Shaping a minibinder for a MoaD/ThiS family protein

The target, a MoaD/ThiS family protein from Flavobacteriales: MPTKVLSFGMLSEITGSEFSVSAEDTKALESELFDRFPKLSEIKFAIAVNKKIVHEKTPLSQTDEIALMPPYSGG

The starting binder, 89 residues long: SKKGKISIDEVLKLLDKILDKMGVDDDIKEEILELLREVFKKFKPDEYDFEDVMAFIKDFVKFFLEDEKDDDEIDEFFDELMEEIKKKQ

Folding the sequences together gives this model.
């Protein structure tokens, strides 16, 4: 089941501002992102699920709000 | 105590003050505020309580400033702000 992802800031230039993924959790999501958008592997970004930044494998469903948050790009 | 939904504009004004107290450069502060403004335009916060919204903002600030500020420092400023807001409610 596809899940919508919103990318913010400079990340939207890489992925577009909105796209769909089929990943069932956040680790599968990272793999899908790096496969589709190799440039993301060079960028440290955060994944937010339902307005909560997650740091560990988190299950995803079609109704989840997923956001990719950019870092401060000063370096 | 207030009965209405928290305004994103009010939240961002509070964040502006916190970032100033933390000594965050104006350029970095404005980038944080603009990104959060964009996020909350798309992720409508009407269904979340104030504490959940502030927790998200704190987590994002920690991530955004991870090379500049310690997490404990950020926690302390946000805890102070949350205490002050609760006293006014």
């Amino acid at each position: 089941m596809p899940t919508k992802v919103l990318s913010f800031g400079m990340l939207s230039e890489i992925t577009g501002s909105e796209f769909s993924v089929s990943a069932e959790d956040t680790k599968a999501l990272e793999s899908e992102l790096f496969d589709r958008f190799p440039k993301l592997s060079e960028i440290k970004f955060a994944i937010a699920v339902n307005k909560k930044i997650v740091h560990e494998k988190t299950p995803l469903s079609q109704t989840d709000e997923i956001a990719l948050m950019p870092p401060y790009s000063g370096g | 105590s207030k009965k209405g939904k928290i305004s994103i504009d009010e939240v961002l004004k509070l964040l502006d003050k916190i970032l100033d107290k933390m000594g965050v450069d104006d350029d970095i502060k404005e980038e944080i505020l603009e990104l959060l403004r964009e996020v909350f335009k798309k992720f409508k916060p009407d269904e979340y309580d104030f504490e959940d919204v502030m927790a998200f903002i704190k987590d994002f600030v920690k991530f955004f400033l991870e090379d500049e500020k310690d997490d404990d420092e950020i926690d302390e400023f946000f805890d102070e702000l949350m205490e002050e807001i609760k006293k006014k409610q």

The site on the target combines strand residues, including Leu6, Phe8, Ala46 and Met69, with loops carrying Lys44, Lys51, Ile53, Glu65, Pro70, Pro71 and Tyr72. The binder meets it with its second and third helices and adjoining loops. Nothing here was made or tested; structures and binding effects are all computed. Each design is compared with the parent sequence, the best one so far.

What do L35A and E66R do together? They give a large predicted loss, with no reliable bound structure. In the parent, binder Leu35 rests on target Phe8 and Pro70, while binder Glu66 forms a salt bridge with target Lys44. Lost hydrophobic bulk or a reversed charge could be responsible.

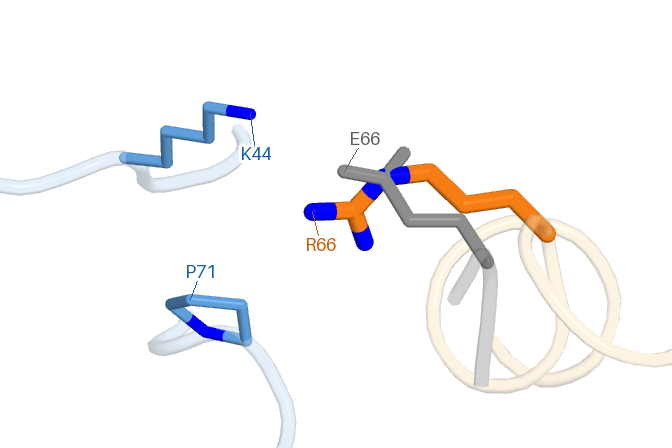
E66R beside target Lys44 and Pro71, with the old side chain gray, the new one orange and target residues blue. The close-ups each come from a single predicted structure, whose polar contacts are dashed; the text follows the consensus of the predictions, so the two can differ.

How about F43K with D59Y? The modelled interaction gets much weaker, and its geometry is uncertain. Binder Phe43 normally lies against target Leu6, Lys51, Glu65 and Ala67, and binder Asp59 against target Ile53. A charge at 43 may sit poorly near Lys51, though the tyrosine could also contribute.

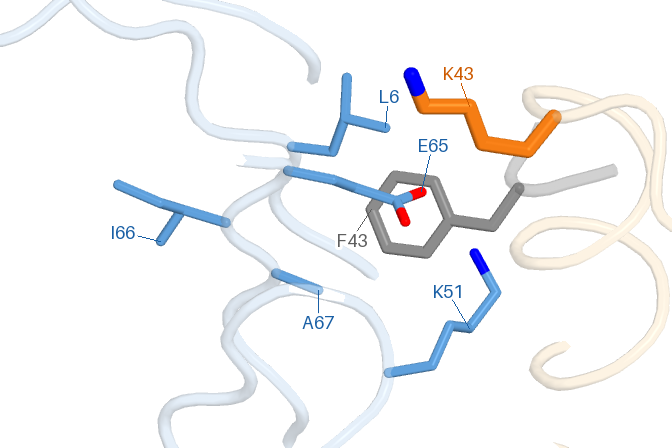
F43K with target Leu6, Lys51, Glu65 and Ala67.

What happens with L35W and F43R? Affinity is expected to fall sharply, and the binder finds no convincing placement. Tryptophan may crowd target Phe8 and Pro70, while arginine again puts a positive charge on a partly hydrophobic patch.

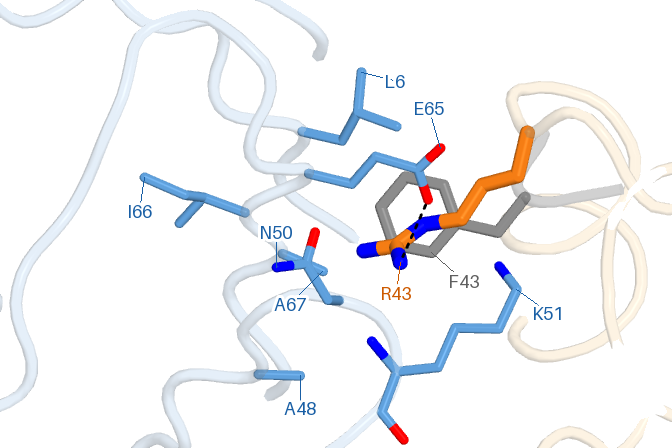
F43R near target Leu6, Lys51, Glu65 and Ala67.

And D59L alone? This brings a large predicted loss, leaving no trustworthy complex. Leucine might seem a natural partner for target Ile53, which the binder's aspartate touches, so the contacts do not explain the result.

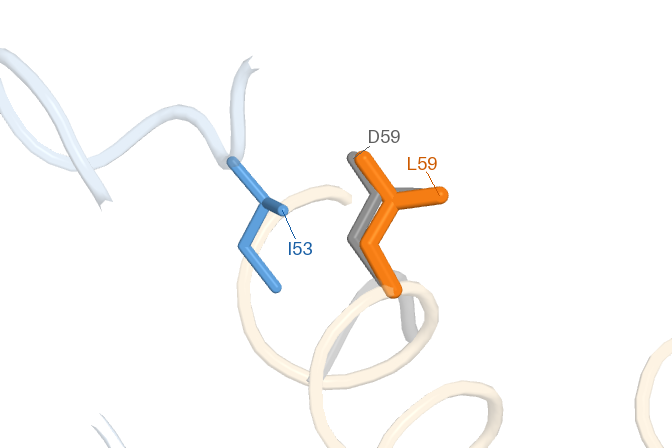
D59L beside target Ile53.

How does the binder take K42N with F63E? The modelled interaction weakens greatly. Binder Asn42 keeps target Phe8 but loses Leu6. Binder Phe63, in the third helix, spreads over target Lys44, Phe45, Ala46, Pro70 and Pro71; glutamate retains only Ala46 of these, reaching instead to Ile53 and hydrogen-bonding to His55. That bond seems poor compensation for the lost packing.

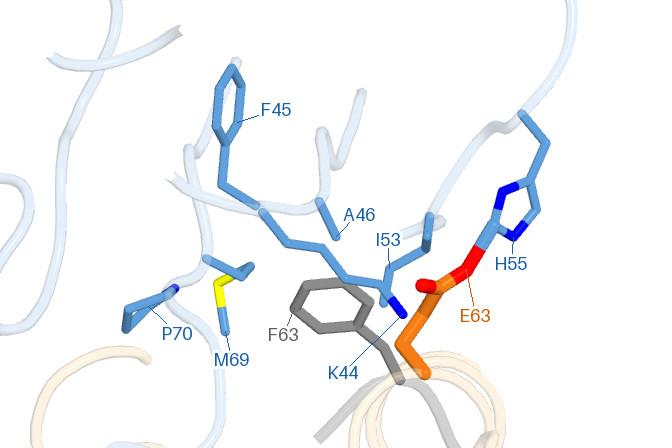
F63E with target Lys44, Phe45, Ala46, His55 and Pro70.

What comes of D59N and F64L? Predicted affinity is about unchanged, and the parent stays. Binder Asn59 still touches target Ile53, and binder Leu64 covers target Pro71 and Tyr72 as phenylalanine does. Both substitutions preserve much of the original chemistry, which may explain the tolerance.

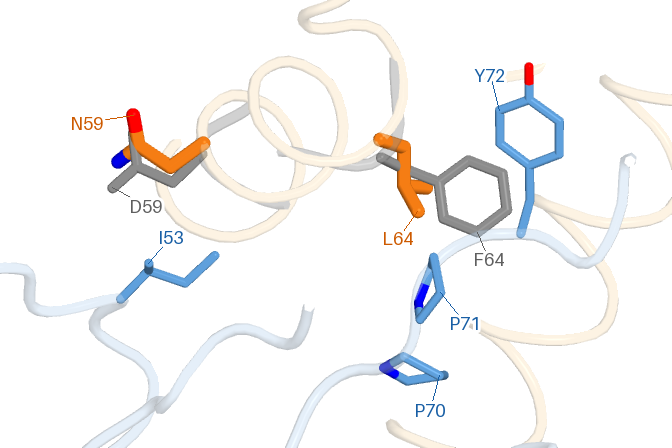
F64L and D59N with target Ile53, Pro71 and Tyr72.

What does K44P do in the loop after the binder's second helix? It gives a predicted gain, and this design becomes the parent sequence. Old and new side chains both merely graze target Lys51, and binder Phe43 actually loses contact with target Lys51 and Ala67. Proline may help by stiffening the loop, but the contacts offer no explanation.

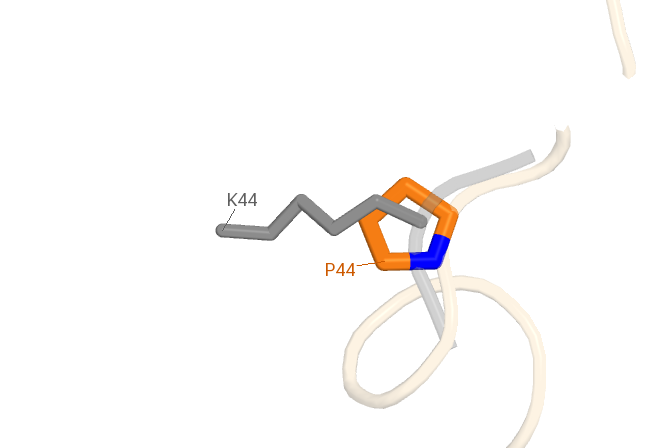
K44P, with no target residue close enough to be drawn.

What about L35I and Y48D? The modelled interaction gets stronger, so both are carried forward. Binder Ile35 keeps target Pro70 and gives up Phe8. In this parent, binder Tyr48 has no lasting contact with the target, and neither does its replacement. The source of the gain is unclear.

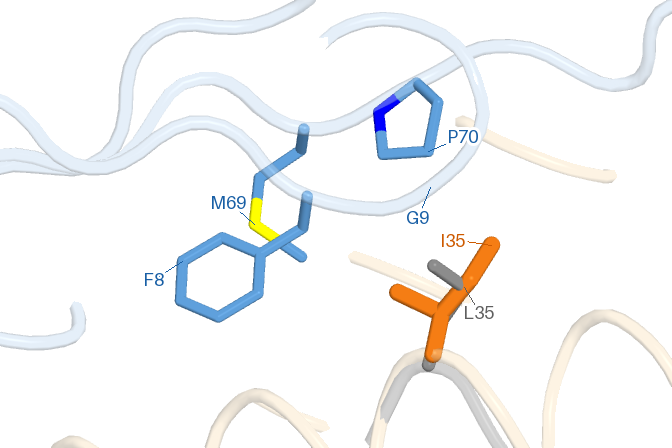
L35I with target Phe8, Met69 and Pro70.

How do E31D and D59Y fare? They are expected to reduce affinity. Binder Glu31 brushes target Pro71, Tyr72 and Ser73, which the shorter aspartate no longer steadily reaches. Binder Tyr59 still meets target Ile53, so its extra bulk brings no new partner.

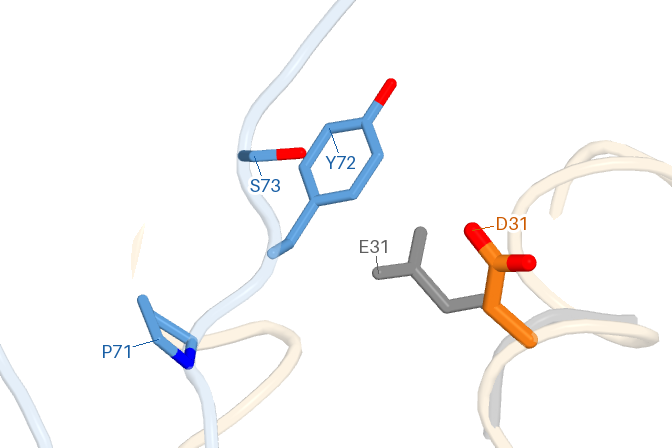
E31D near target Pro71, Tyr72 and Ser73.

What follows from V39M with E66K? There is little predicted change, and neither is kept. Binder Met39 adds target Ala67 to valine's contacts with Phe8 and Met69, while binder Lys66 gives up the salt bridge to target Lys44. Either the effects cancel or both are small.

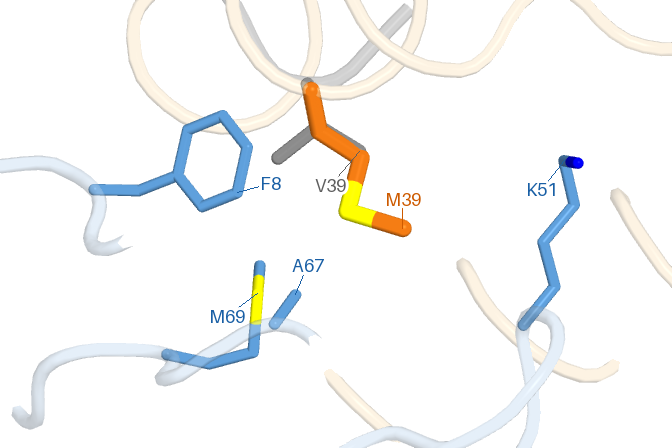
V39M with target Phe8, Ala67 and Met69.

What if the third helix takes F56Q and F60L? The result is a large predicted loss. Binder Phe56 spans target Lys51, Ile53 and Met69, whereas glutamine holds only Lys51. Binder Leu60 keeps target Met69 and adds Ile53, but the smaller side chains probably cover this hydrophobic surface less well.

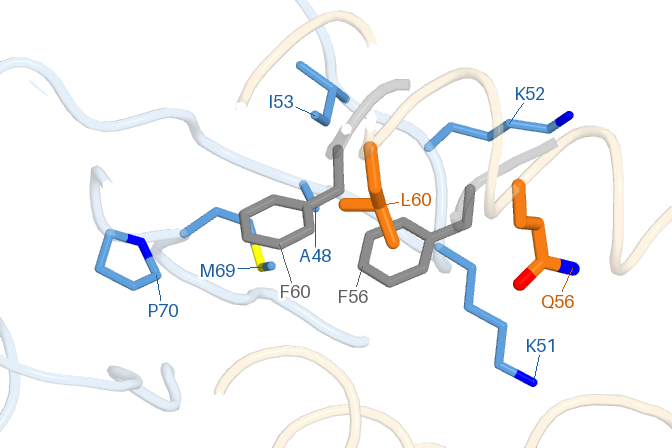
F56Q and F60L with target Lys51, Ile53 and Met69.

And E38F paired with F60E? The modelled interaction is far weaker, with no dependable bound arrangement. Binder Glu38, which lies against target Phe8, becomes aromatic, while the binder's ring on target Met69 becomes an acid. Burying that charge is a plausible cause, though the pair cannot be separated.

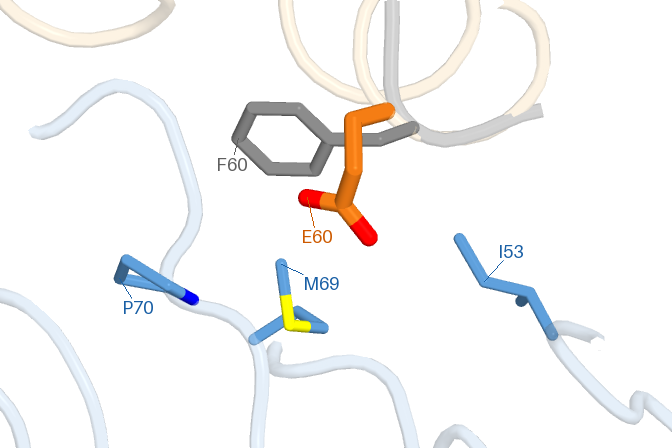
F60E, laid onto the earlier design's pose, with target Ile53, Met69 and Pro70.

What is the effect of I28M and F64S? Affinity is expected to drop. Binder Met28 touches target Tyr72 just as isoleucine does. Binder Ser64 hydrogen-bonds to the backbone of target Pro71 but loses phenylalanine's contacts with Pro70 and Tyr72, suggesting that nonpolar coverage is worth more here.

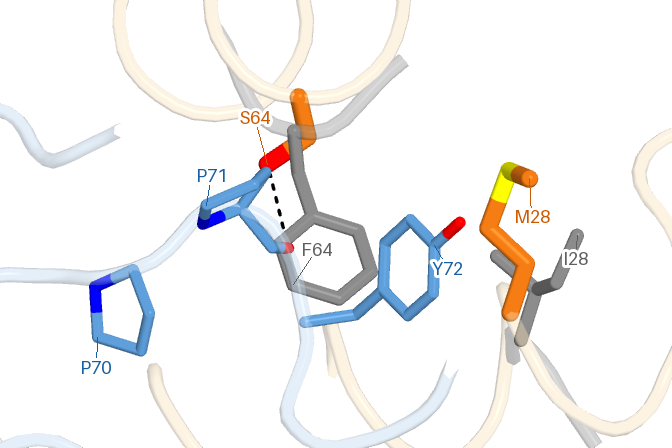
F64S and I28M with target Pro70, Pro71 and Tyr72.

How about I28T with F63S? This pair yields a predicted loss. Binder Thr28 stays on target Tyr72. Binder Ser63 only skims target Ala46 and Ile53, where phenylalanine covers Lys44, Phe45, Ala46 and Pro71, making it the likelier cause.

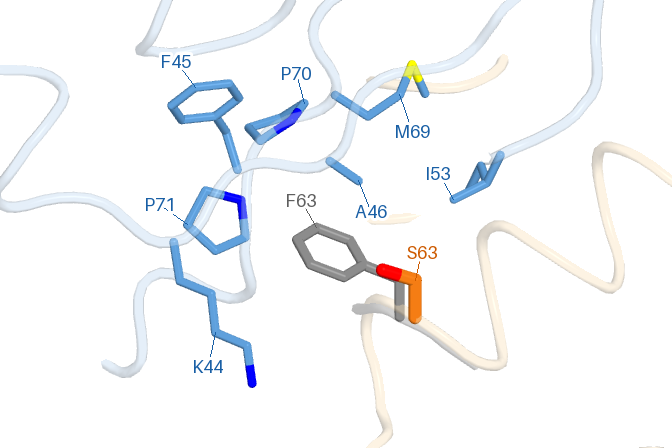
F63S with target Lys44, Phe45, Ala46, Ile53 and Pro71.

What does F60L do by itself? It is expected to reduce affinity greatly. Binder Leu60 retains target Met69 and picks up Ile53, but its neighbors suffer: binder Phe56 loses target Ile53 and Met69, and binder Phe64 loses target Pro71. The ring at 60 appears to hold the surrounding aromatics in position.

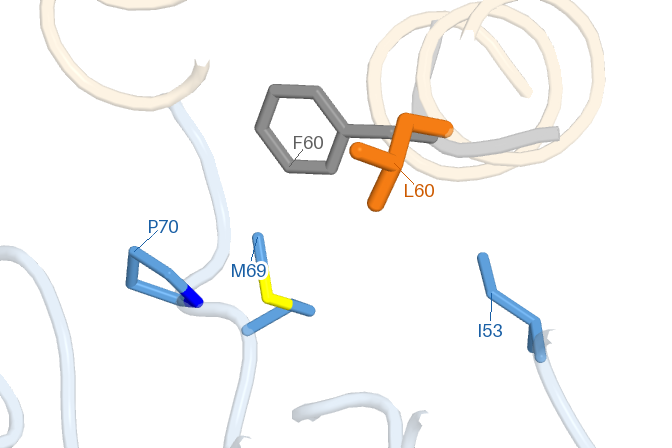
F60L with target Ile53, Met69 and Pro70.

Where do I35Q and F63I lead? To a large predicted loss and no credible complex. A polar amide replaces the binder's isoleucine on target Pro70, and a branched side chain replaces its flat ring on target Phe45, Ala46 and Pro71. Either could disrupt the fit.

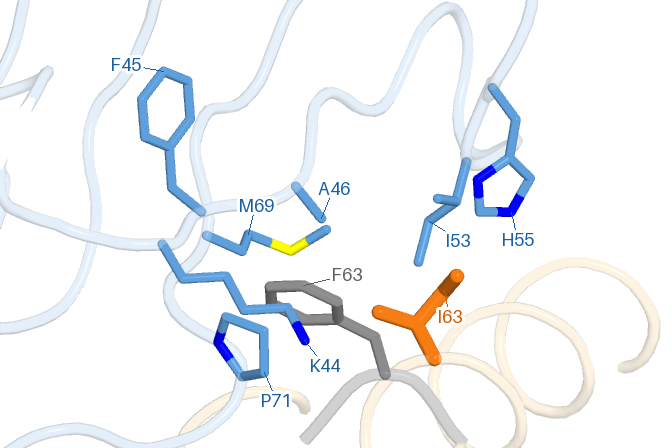
F63I with target Lys44, Phe45, Ala46 and Pro71.

What happens with K42M and F64M? The modelled interaction holds about steady, and the parent is retained. Binder Met42 lies on target Leu6 and Phe8, as lysine does, suggesting that chain length matters more than charge. Binder Met64 loses target Pro70 but keeps Pro71 and Tyr72.

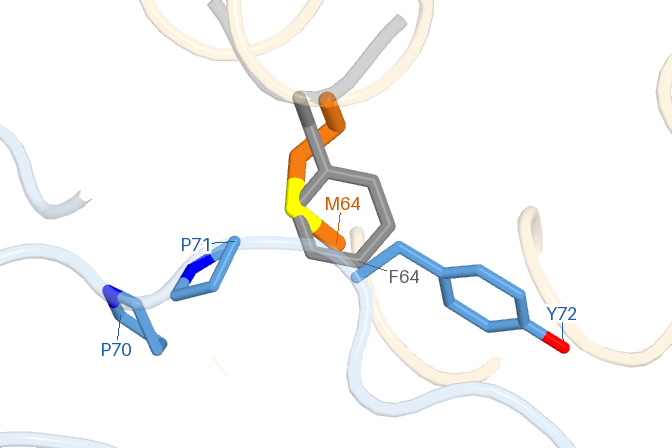
F64M with target Pro70, Pro71 and Tyr72.

And F63S on its own? The modelled interaction gets weaker. Binder Ser63 scarcely reaches target Ala46 and abandons Lys44, Phe45 and Pro71. Removing the ring is therefore enough to cause a predicted loss without I28T.

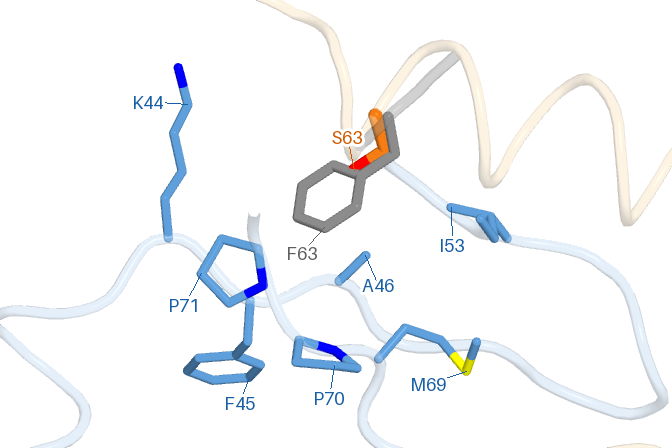
F63S alone, with target Lys44, Phe45, Ala46 and Pro71.

What do G4I and F43L bring? They are expected to enhance affinity, and both are kept. Binder position 4 has no steady target contact before or after. Binder Leu43 keeps target Leu6 and Glu65, loses Phe8, and gains a backbone hydrogen bond to Lys51, which binder Phe40 now touches too. Leucine may let the loop settle better, though G4I could contribute indirectly.

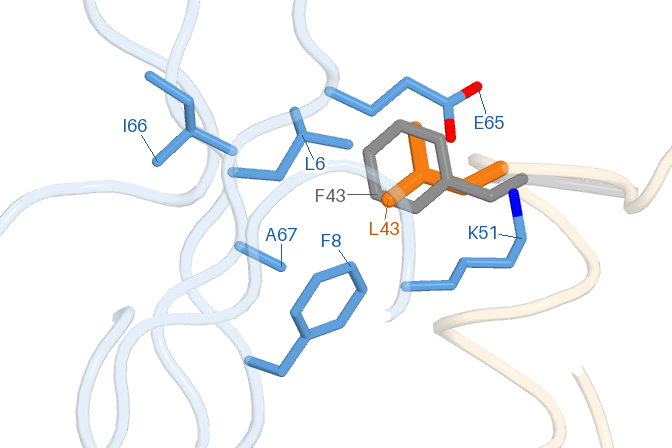
F43L with target Leu6, Phe8, Lys51 and Glu65.

That design is the best overall, carrying G4I, L35I, F43L, K44P and Y48D. It has a confidently modelled interface and a large predicted gain over the start.

Its sequence: SKKIKISIDEVLKLLDKILDKMGVDDDIKEEILEILREVFKKLPPDEDDFEDVMAFIKDFVKFFLEDEKDDDEIDEFFDELMEEIKKKQ

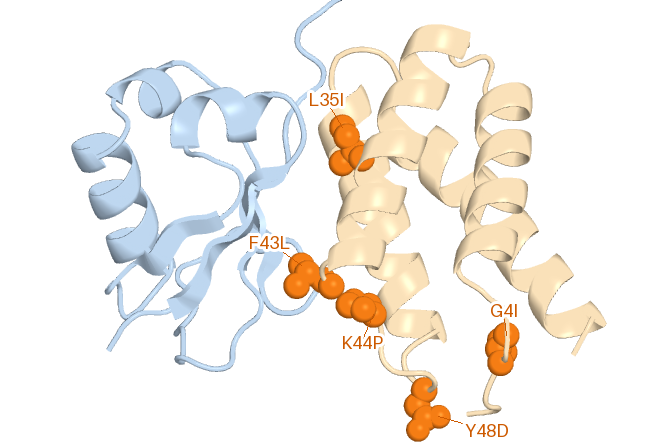
The final complex, with the target pale blue, the binder pale orange and side chains that differ from the start as orange spheres.

For this target, the predictions favor an aromatic face on the binder's third helix: Phe56 across target Lys51, Ile53 and Met69, Phe60 on Met69, and Phe63 over Phe45, Ala46 and the prolines. Single substitutions support the rings at 60 and 63 most directly. Binder position 64 seems to need a sizable nonpolar side chain for target Pro71 and Tyr72, with leucine and methionine tolerated in paired substitutions.

On the binder's second helix, they favor medium-sized hydrophobic residues at 35 and 39, facing target Pro70, Phe8 and Met69, and a long side chain at 42 over Leu6 and Phe8. The following loop does best with Leu43 and Pro44, and position 59 with a small polar residue. The models argue against leucine at 59, against shrinking Phe60 or Phe63, and against trading hydrophobic coverage for a lone hydrogen bond. Charges at 43, 60 and 63 also look risky, although each appears only alongside another substitution.